Student: The target is a DUF4440 domain-containing protein from Streptococcus: MVEVVQKLSEKILAAIQTGNLQTVDSLISNNAVFVHMGVCLDKKGEFEAIEKGLIAVQKIDIAEEKTILSGATTIILRKLQLTAVVQGNEVTNPFVVAETYTKDNAGNWLLMSTTYTRIAIDYDDYHIS

The starting antibody Fv is: VH: QVQLVQSGAEVKKPGSSVKVSCKASGGTSDNYLYHWVRQAPGQGLEYLGYILTRNGVTNYNEKFKGRVTITADKSTSTAYMELSSLRSEDTAVYYCARRQIGGKKESPLYWGQGTMVTVSS VL: DVVMTQSPLSLPVTLGQPASISCRSSQSLVDDDGNTYLYWFQQRPGQSPRRLIYKVSNRDSGVPDRFSGSGSGTDFTLKISRVEAEDVGVYYCMQSIQMPHTFGQGTKLEIK

Backbone model:
Amino acid sequence: MVEVVQKLSEKILAAIQTGNLQTVDSLISNNAVFVHMGVCLDKKGEFEAIEKGLIAVQKIDIAEEKTILSGATTIILRKLQLTAVVQGNEVTNPFVVAETYTKDNAGNWLLMSTTYTRIAIDYDDYHIS
Amino acid sequence: QVQLVQSGAEVKKPGSSVKVSCKASGGTSDNYLYHWVRQAPGQGLEYLGYILTRNGVTNYNEKFKGRVTITADKSTSTAYMELSSLRSEDTAVYYCARRQIGGKKESPLYWGQGTMVTVSS
Amino acid sequence: DVVMTQSPLSLPVTLGQPASISCRSSQSLVDDDGNTYLYWFQQRPGQSPRRLIYKVSNRDSGVPDRFSGSGSGTDFTLKISRVEAEDVGVYYCMQSIQMPHTFGQGTKLEIK
Repeated sequence: MVEVVQKLSEKILAAIQTGNLQTVDSLISNNAVFVHMGVCLDKKGEFEAIEKGLIAVQKIDIAEEKTILSGATTIILRKLQLTAVVQGNEVTNPFVVAETYTKDNAGNWLLMSTTYTRIAIDYDDYHIS
Repeated sequence: QVQLVQSGAEVKKPGSSVKVSCKASGGTSDNYLYHWVRQAPGQGLEYLGYILTRNGVTNYNEKFKGRVTITADKSTSTAYMELSSLRSEDTAVYYCARRQIGGKKESPLYWGQGTMVTVSS
Repeated sequence: DVVMTQSPLSLPVTLGQPASISCRSSQSLVDDDGNTYLYWFQQRPGQSPRRLIYKVSNRDSGVPDRFSGSGSGTDFTLKISRVEAEDVGVYYCMQSIQMPHTFGQGTKLEIK
């Protein structure tokens, strides 16, 4: 059921906004990759960036969400506005965020990747199809 | 209207520490960014660092290499800046400035009145 | 560190005349998000700094429209269309594209 993965994703998003990823460490694959507008981080790099405040996510406003299940893979797409503090600057950017989850041998879902793609057109005109 | 009131002037000896407070009146958010800036007599402005109050994230000017510590107490709406191992070149007026994060528009930046710290032997 | 260079450092101006302050950065202040992280501050004698302009050209609330900011990349200008007595003080540009945030040396505006 996609609800299980959606609940895991909500926990990860909440942790990101607190700057404390330790509570969701077991929900994220050790091989996970994170892409921020072309900058690639591994799991250790992403945790360090968030814990040390390099990317201090403050608010995530979700406008649209689509979940795609295919076998042992689940993709969650979100249209959202993300407010973060980066280098002491408050920045609010519109994104399509793609999260990819994969099921491990024990049947547990793990986050495998997150990709932040900036929406280049007017936010109100963009829709996930 | 938000006001920031800083602690009073201090005279310190070299090698000691100073802790300057910055108390905000007003605001109901838990998500503030406090900046600390100093100004030596007759000189320009120098950035020290910031703290985000929601999650305690700090970022410091590497020039100070662990001599500066910025903290905040949400229950009293007060931010603090502590500078250790004081030298005569640390003589300056220390300012705090605060803005709210997550507003609809660029939130106003409010400044404290400044705190003169004099380091002399 | 990003070096911010202002000119002139001293700016005597006749009341009612325009004033222009230049600020140059040692590297581009444009980030991948399309924003340009350049700010202008005013410090009147004996007072705390006050932000006038954020992100190159946006006036803060309560800042008179005789103040305008412009520029791109590494070259920026603050203009005062008609200087008033209350404009006396020191003006600083600042970059926040990276830590530490850095200020220009300041431009002291005074009435001739």

Tutor: All structures and outcomes here come from computation, not from experiment.

Student: Numbering each chain sequentially, the first trial puts alanine in place of VL Ile97, which grazes target Gln87 and Asn89, and leucine in place of VL His101, which hydrogen-bonds to target Gln87's backbone and rests on Gly88. Any binding benefit?

Tutor: No predicted benefit, no harm, so the starting design remains the parent. Both new residues only brush Gln87, and VH Arg99 loses its packing against target Glu90. The histidine's bond seems dispensable here.

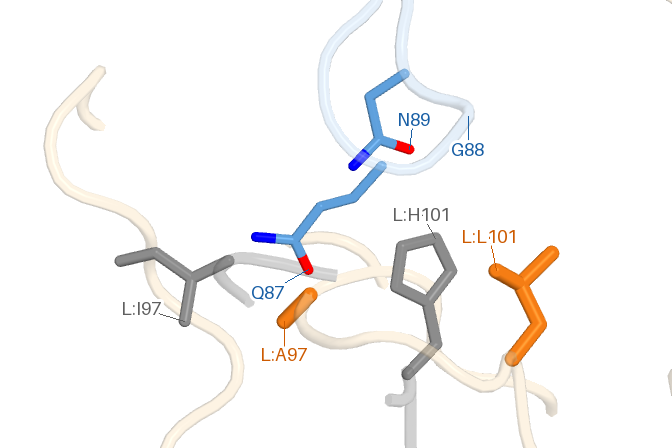
Alanine in place of VL Ile97 and leucine in place of VL His101, with old side chains gray, new ones orange, and target Gln87, Gly88 and Asn89 blue. In every panel, a dashed line is a polar contact in that particular model; a bond that most other predictions lack is treated as absent in the text.

Student: VL Ser96 hydrogen-bonds to target Asn89 through both backbone and side chain. Tell me if aspartate in its place compromises binding.

Tutor: No, predicted binding is intact, and the parent stays. Aspartate lies against Asn89 without either bond, and VH Arg99 again loses its packing on target Glu90. The new contact may offset those losses.

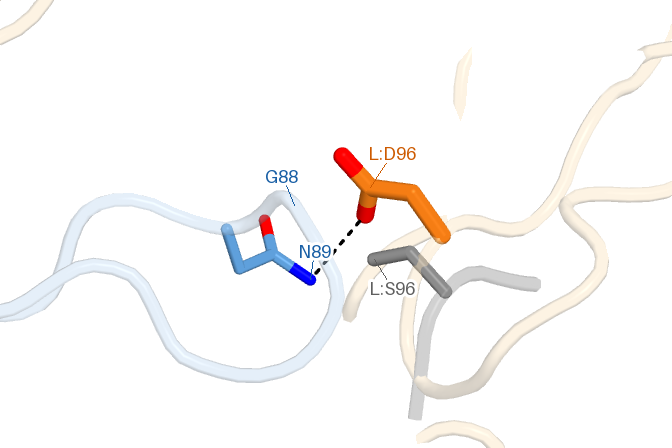
Aspartate in place of VL Ser96, beside target Gly88 and Asn89.

Student: Does affinity rise or fall with tyrosine in place of VH Asn31, which hydrogen-bonds to target Gln58, and glutamine in place of VL Tyr39, which skims target Asn89?

Tutor: Neither is predicted, so neither mutation is kept. The tyrosine leans on target Gln58 and Lys59, while the glutamine makes no lasting contact. Gains elsewhere at target Gln17 and Ala56 may balance losses at Val85 and Lys59.

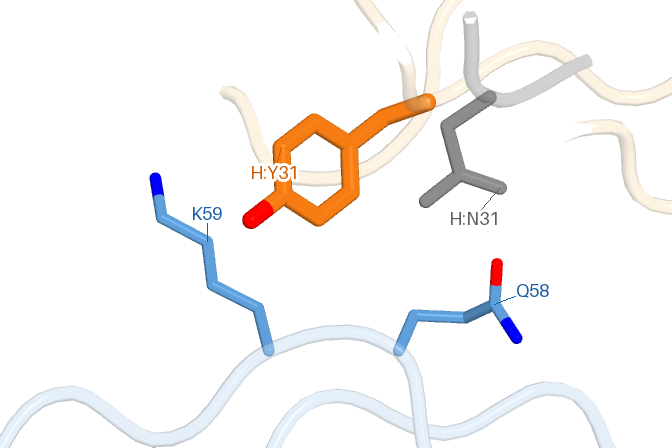
Tyrosine in place of VH Asn31, with target Gln58 and Lys59.

Student: Glycine in place of VL Asp33, which lightly touches target Val91, Asn93 and Arg118: good idea or bad idea for binding?

Tutor: Good idea; predicted affinity rises, and this becomes the parent. Glycine merely grazes Arg118, so new contacts don't explain it. Perhaps it helps to remove a carboxylate that is costly to shield from water.

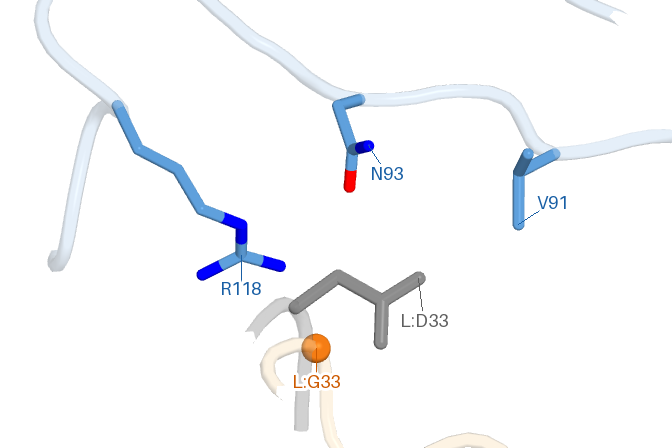
Glycine in place of VL Asp33, near target Val91, Asn93 and Arg118.

Student: Take histidine in place of VL Tyr37, which sits against target Asn89, and glutamate in place of VL Gln98, which brushes target Gln87. Does the binder become less sticky?

Tutor: No, it is predicted to become stickier, and both mutations carry forward. Each residue keeps much the same contact, leaving the gain unexplained, and neither can be credited separately.

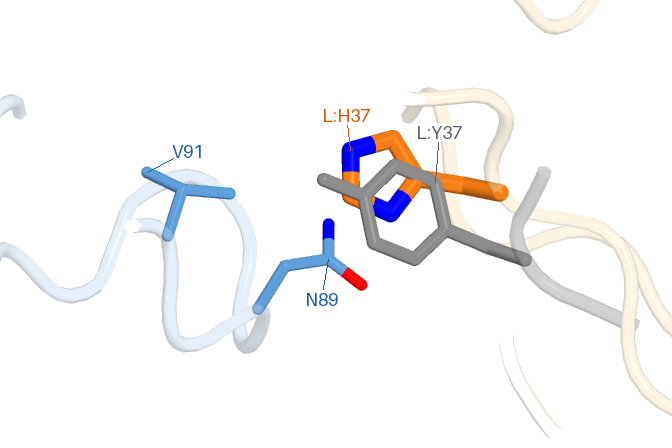
Histidine in place of VL Tyr37, with target Asn89 and Val91.

Student: What is the expected outcome of lysine in place of VH Ile101, which nestles against target Gln58, Val85 and Glu90, plus leucine in place of VL Ile97, which skims target Gln87?

Tutor: Probably greatly diminished binding, so the parent stands. Leucine grazes target Gln87 and Asn89, lysine finds no stable contact, and backbone bonds to target Gln58 and Glu90 disappear as other contacts shift. Replacing a hydrophobic anchor with a charge is the likelier cause, though the pairing prevents certainty.

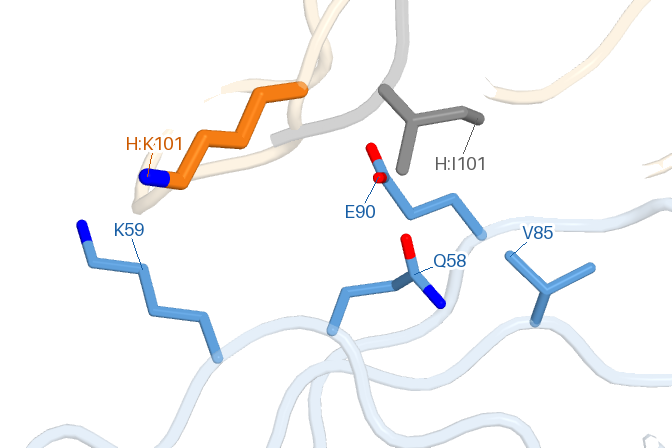
Lysine in place of VH Ile101, with target Gln58, Lys59, Val85 and Glu90.

Student: VH Leu33 rests on target Gly88, and VH Asn55 just reaches target Thr18. Any binding benefit from tyrosine in place of each?

Tutor: None. The pair is a large predicted liability and is dropped. The complex cannot be modelled reliably, so its contacts are unknown. The two rings might crowd the interface, but that is conjecture.

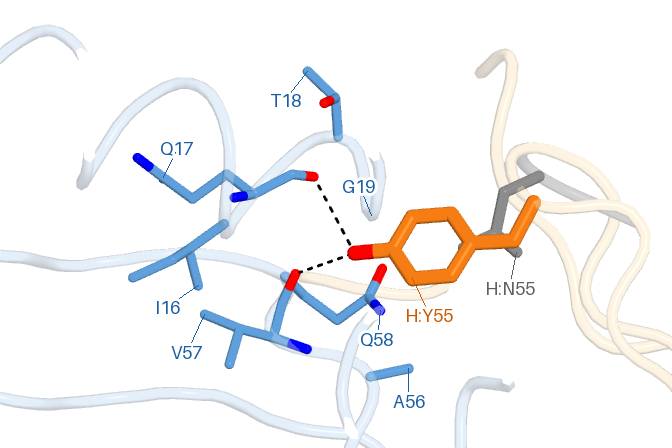
Tyrosine in place of VH Asn55, with target residues including Gln17, Thr18 and Gln58.

Student: The backbone of VL Gly33 now hydrogen-bonds to target Arg118. Tell me if tyrosine in its place compromises binding.

Tutor: No, modelled binding is intact, and glycine stays. The ring lies against target Met37, Asn93, Phe95 and Arg118. Meanwhile target Glu90 loses both a backbone bond from VL Lys55 and a like-charged neighbor, VH Glu106. There seems to be room for bulk, but no net reward.

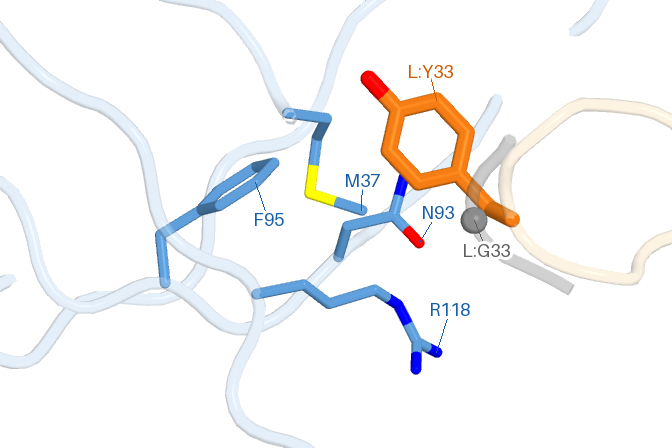
Tyrosine in place of VL Gly33, among target Met37, Asn93, Phe95 and Arg118.

Student: With phenylalanine in place of VH Leu33, which contacts target Gly88, does the variant lose or gain affinity relative to the parent?

Tutor: It loses a great deal of predicted affinity, so leucine remains. The ring meets target Val85 and Gly88, and VL His101 also settles on Gly88. These added contacts don't explain the drop; possibly a rigid ring fits poorly against this loop.

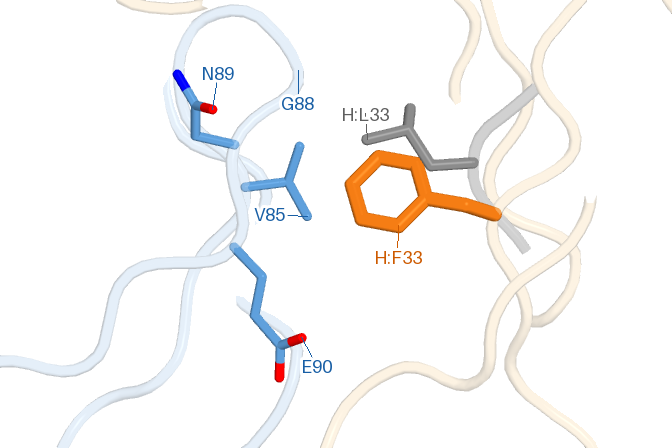
Phenylalanine in place of VH Leu33, with target Val85, Gly88, Asn89 and Glu90.

Student: Aspartate back in place of VL Gly33, whose backbone bonds to target Arg118: good idea or bad?

Tutor: Bad idea; computed binding drops, and glycine is retained. Aspartate forms a salt bridge with Arg118 and a hydrogen bond to target Asn93, while target Glu90 loses the same neighbors as with tyrosine. Since tyrosine is tolerated, the likely problem is charge: the new bonds may not repay stripping water from the carboxylate.

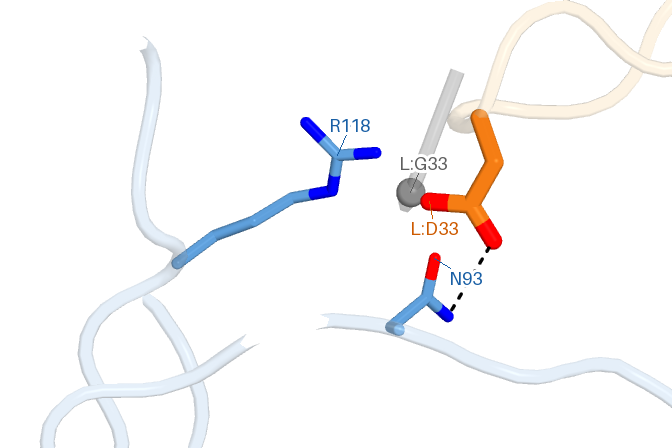
Aspartate in place of VL Gly33, beside target Asn93 and Arg118.

Student: VH Val57 sits on target Gly53. With tyrosine in its place, does the binder become less sticky?

Tutor: No, it is equally sticky in the prediction, and the parent stays. Tyrosine covers target Glu51, Lys52, Gly53 and Ala56 and hydrogen-bonds to target Ile50's backbone. Burying polar groups may cancel the value of that broader contact.

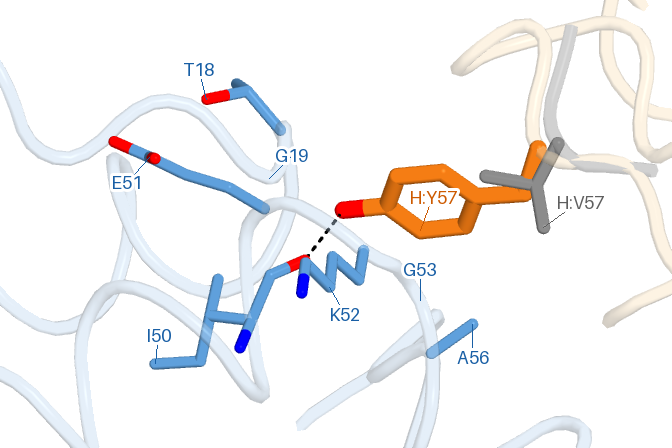
Tyrosine in place of VH Val57, with target residues including Ile50 through Gly53 and Ala56.

Student: What is the expected outcome of asparagine in place of VL Ile97, which only brushes target Gln87?

Tutor: Probably unchanged binding, so isoleucine stays. Asparagine touches Gln87 just as faintly, suggesting a peripheral position where polarity matters little.

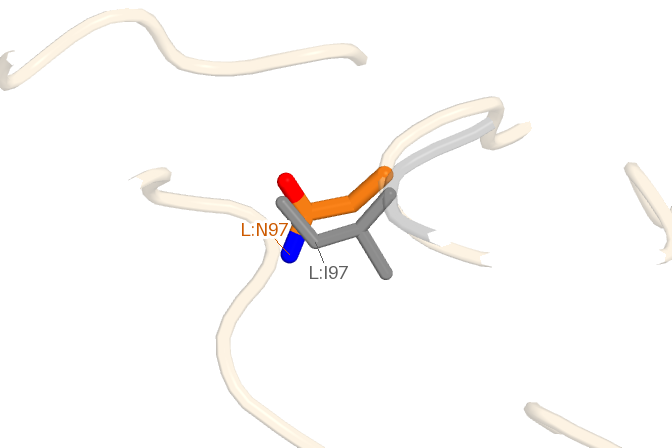
Asparagine in place of VL Ile97, with no target residue close enough to draw.

Student: Any benefit from isoleucine in place of VH Leu33, which rests on target Gly88, together with glycine in place of VH Arg99, which forms a salt bridge with target Glu90?

Tutor: None. The pair is a predicted liability and is discarded. Isoleucine still meets Gly88, but glycine holds no contact, and VH Ile101 loses its packing against Glu90. The missing salt bridge is a plausible cause, although isoleucine's branching could contribute.

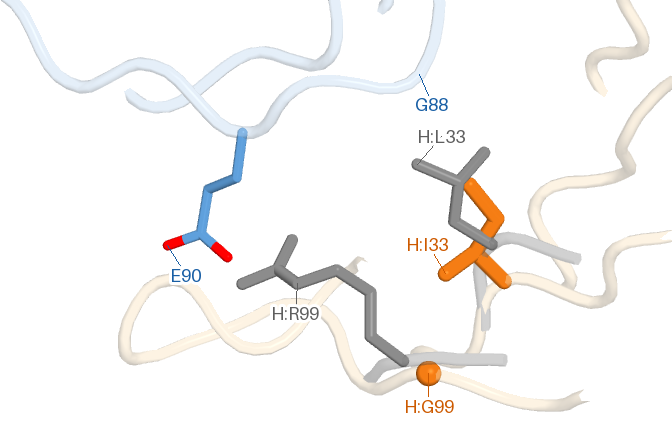
Isoleucine in place of VH Leu33 and glycine in place of VH Arg99, with target Gly88 and Glu90.

Student: VH Val57 contacts target Gly53, and VL His101 hydrogen-bonds to target Gln87's backbone. Tell me if tyrosine in place of both compromises binding.

Tutor: No, predicted binding holds, and the parent is unchanged. VH Tyr57 lies on target Lys52 and Gly53, while VL Tyr101 keeps the backbone bond. Each apparently does much the same job as its predecessor.

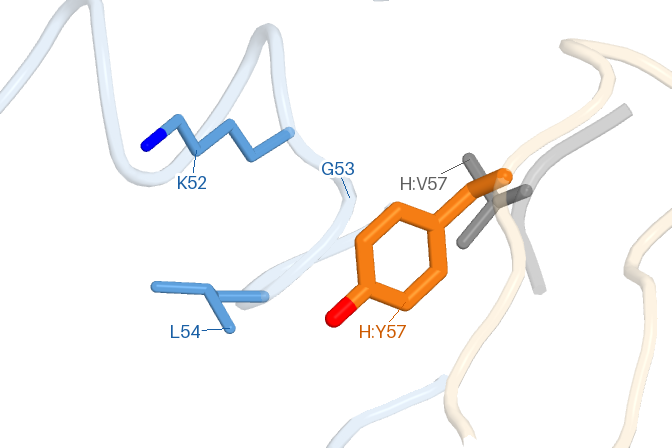
Tyrosine in place of VH Val57, near target Lys52, Gly53 and Leu54.

Student: Consider phenylalanine in place of VH Val57, on target Gly53, and aspartate in place of VL Asn35, which grazes target Val91 and Asn93. Is affinity lost or gained?

Tutor: Predicted affinity is gained, and both mutations are kept. Phenylalanine spreads over target Glu51, Lys52, Gly53 and Ala56, while aspartate skims Val91. VH Asn55 gains a bond to target Thr18's backbone, and target Glu90 parts from VL Lys55 and VH Glu106. A ring without tyrosine's hydroxyl may be cheaper to bury, but either mutation could be responsible.

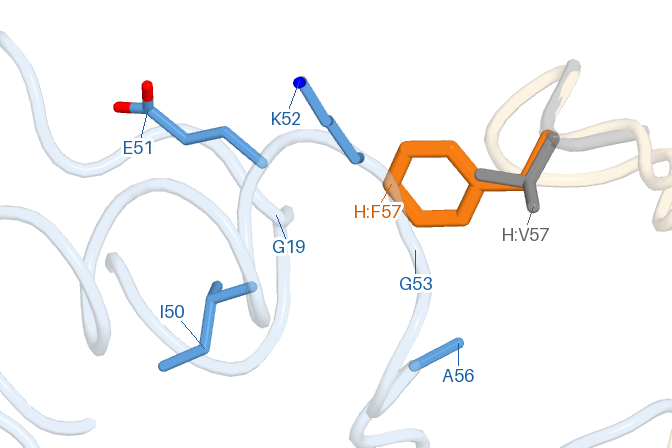
Phenylalanine in place of VH Val57, with target residues including Glu51, Lys52, Gly53 and Ala56.

Student: Which design is best overall?

Tutor: The one carrying VH Phe57 with VL Gly33, Asp35, His37 and Glu98. Its predicted binding is far better than the starting design's, with moderate confidence in the interface. Its sequence is: VH: QVQLVQSGAEVKKPGSSVKVSCKASGGTSDNYLYHWVRQAPGQGLEYLGYILTRNGFTNYNEKFKGRVTITADKSTSTAYMELSSLRSEDTAVYYCARRQIGGKKESPLYWGQGTMVTVSS VL: DVVMTQSPLSLPVTLGQPASISCRSSQSLVDDGGDTHLYWFQQRPGQSPRRLIYKVSNRDSGVPDRFSGSGSGTDFTLKISRVEAEDVGVYYCMQSIEMPHTFGQGTKLEIK

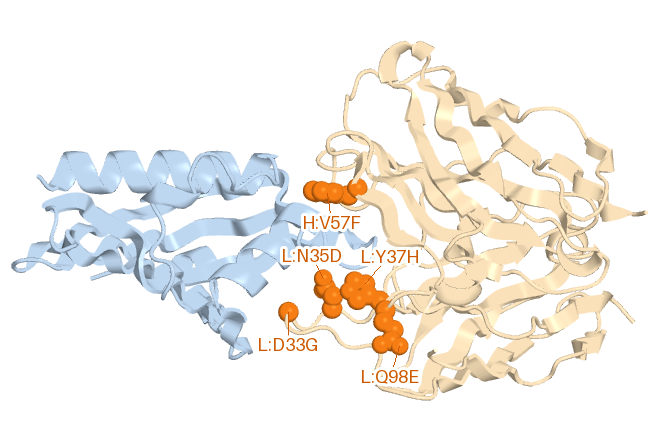
The final complex, with the target pale blue, the binder pale orange and the changed side chains as orange spheres.

Student: What does this target want from a binder?

Tutor: The predictions favor a close grip on the target's stretch from Val85 to Glu90. VH Leu33, Leu52 and Ile101 supply aliphatic packing, VH Tyr50 adds a ring and a hydrogen bond, and positively charged VH Arg99 pairs with Glu90. VL His37, Ser96, Met99 and His101 hydrogen-bond to target Gln87 or Asn89, though VL positions 96, 97 and 101 tolerate the substitutions tried.

Around that core, they favor an uncharged residue, glycine or tyrosine, at VL position 33, and two pairs: VL His37 with VL Glu98, and VH Phe57 with VL Asp35. They argue against an aromatic ring at VH position 33 and aspartate at VL position 33 and, less certainly, against charging VH Ile101 or removing VH Arg99's side chain. Extra contacts alone, even a salt bridge, do not ensure better predicted binding.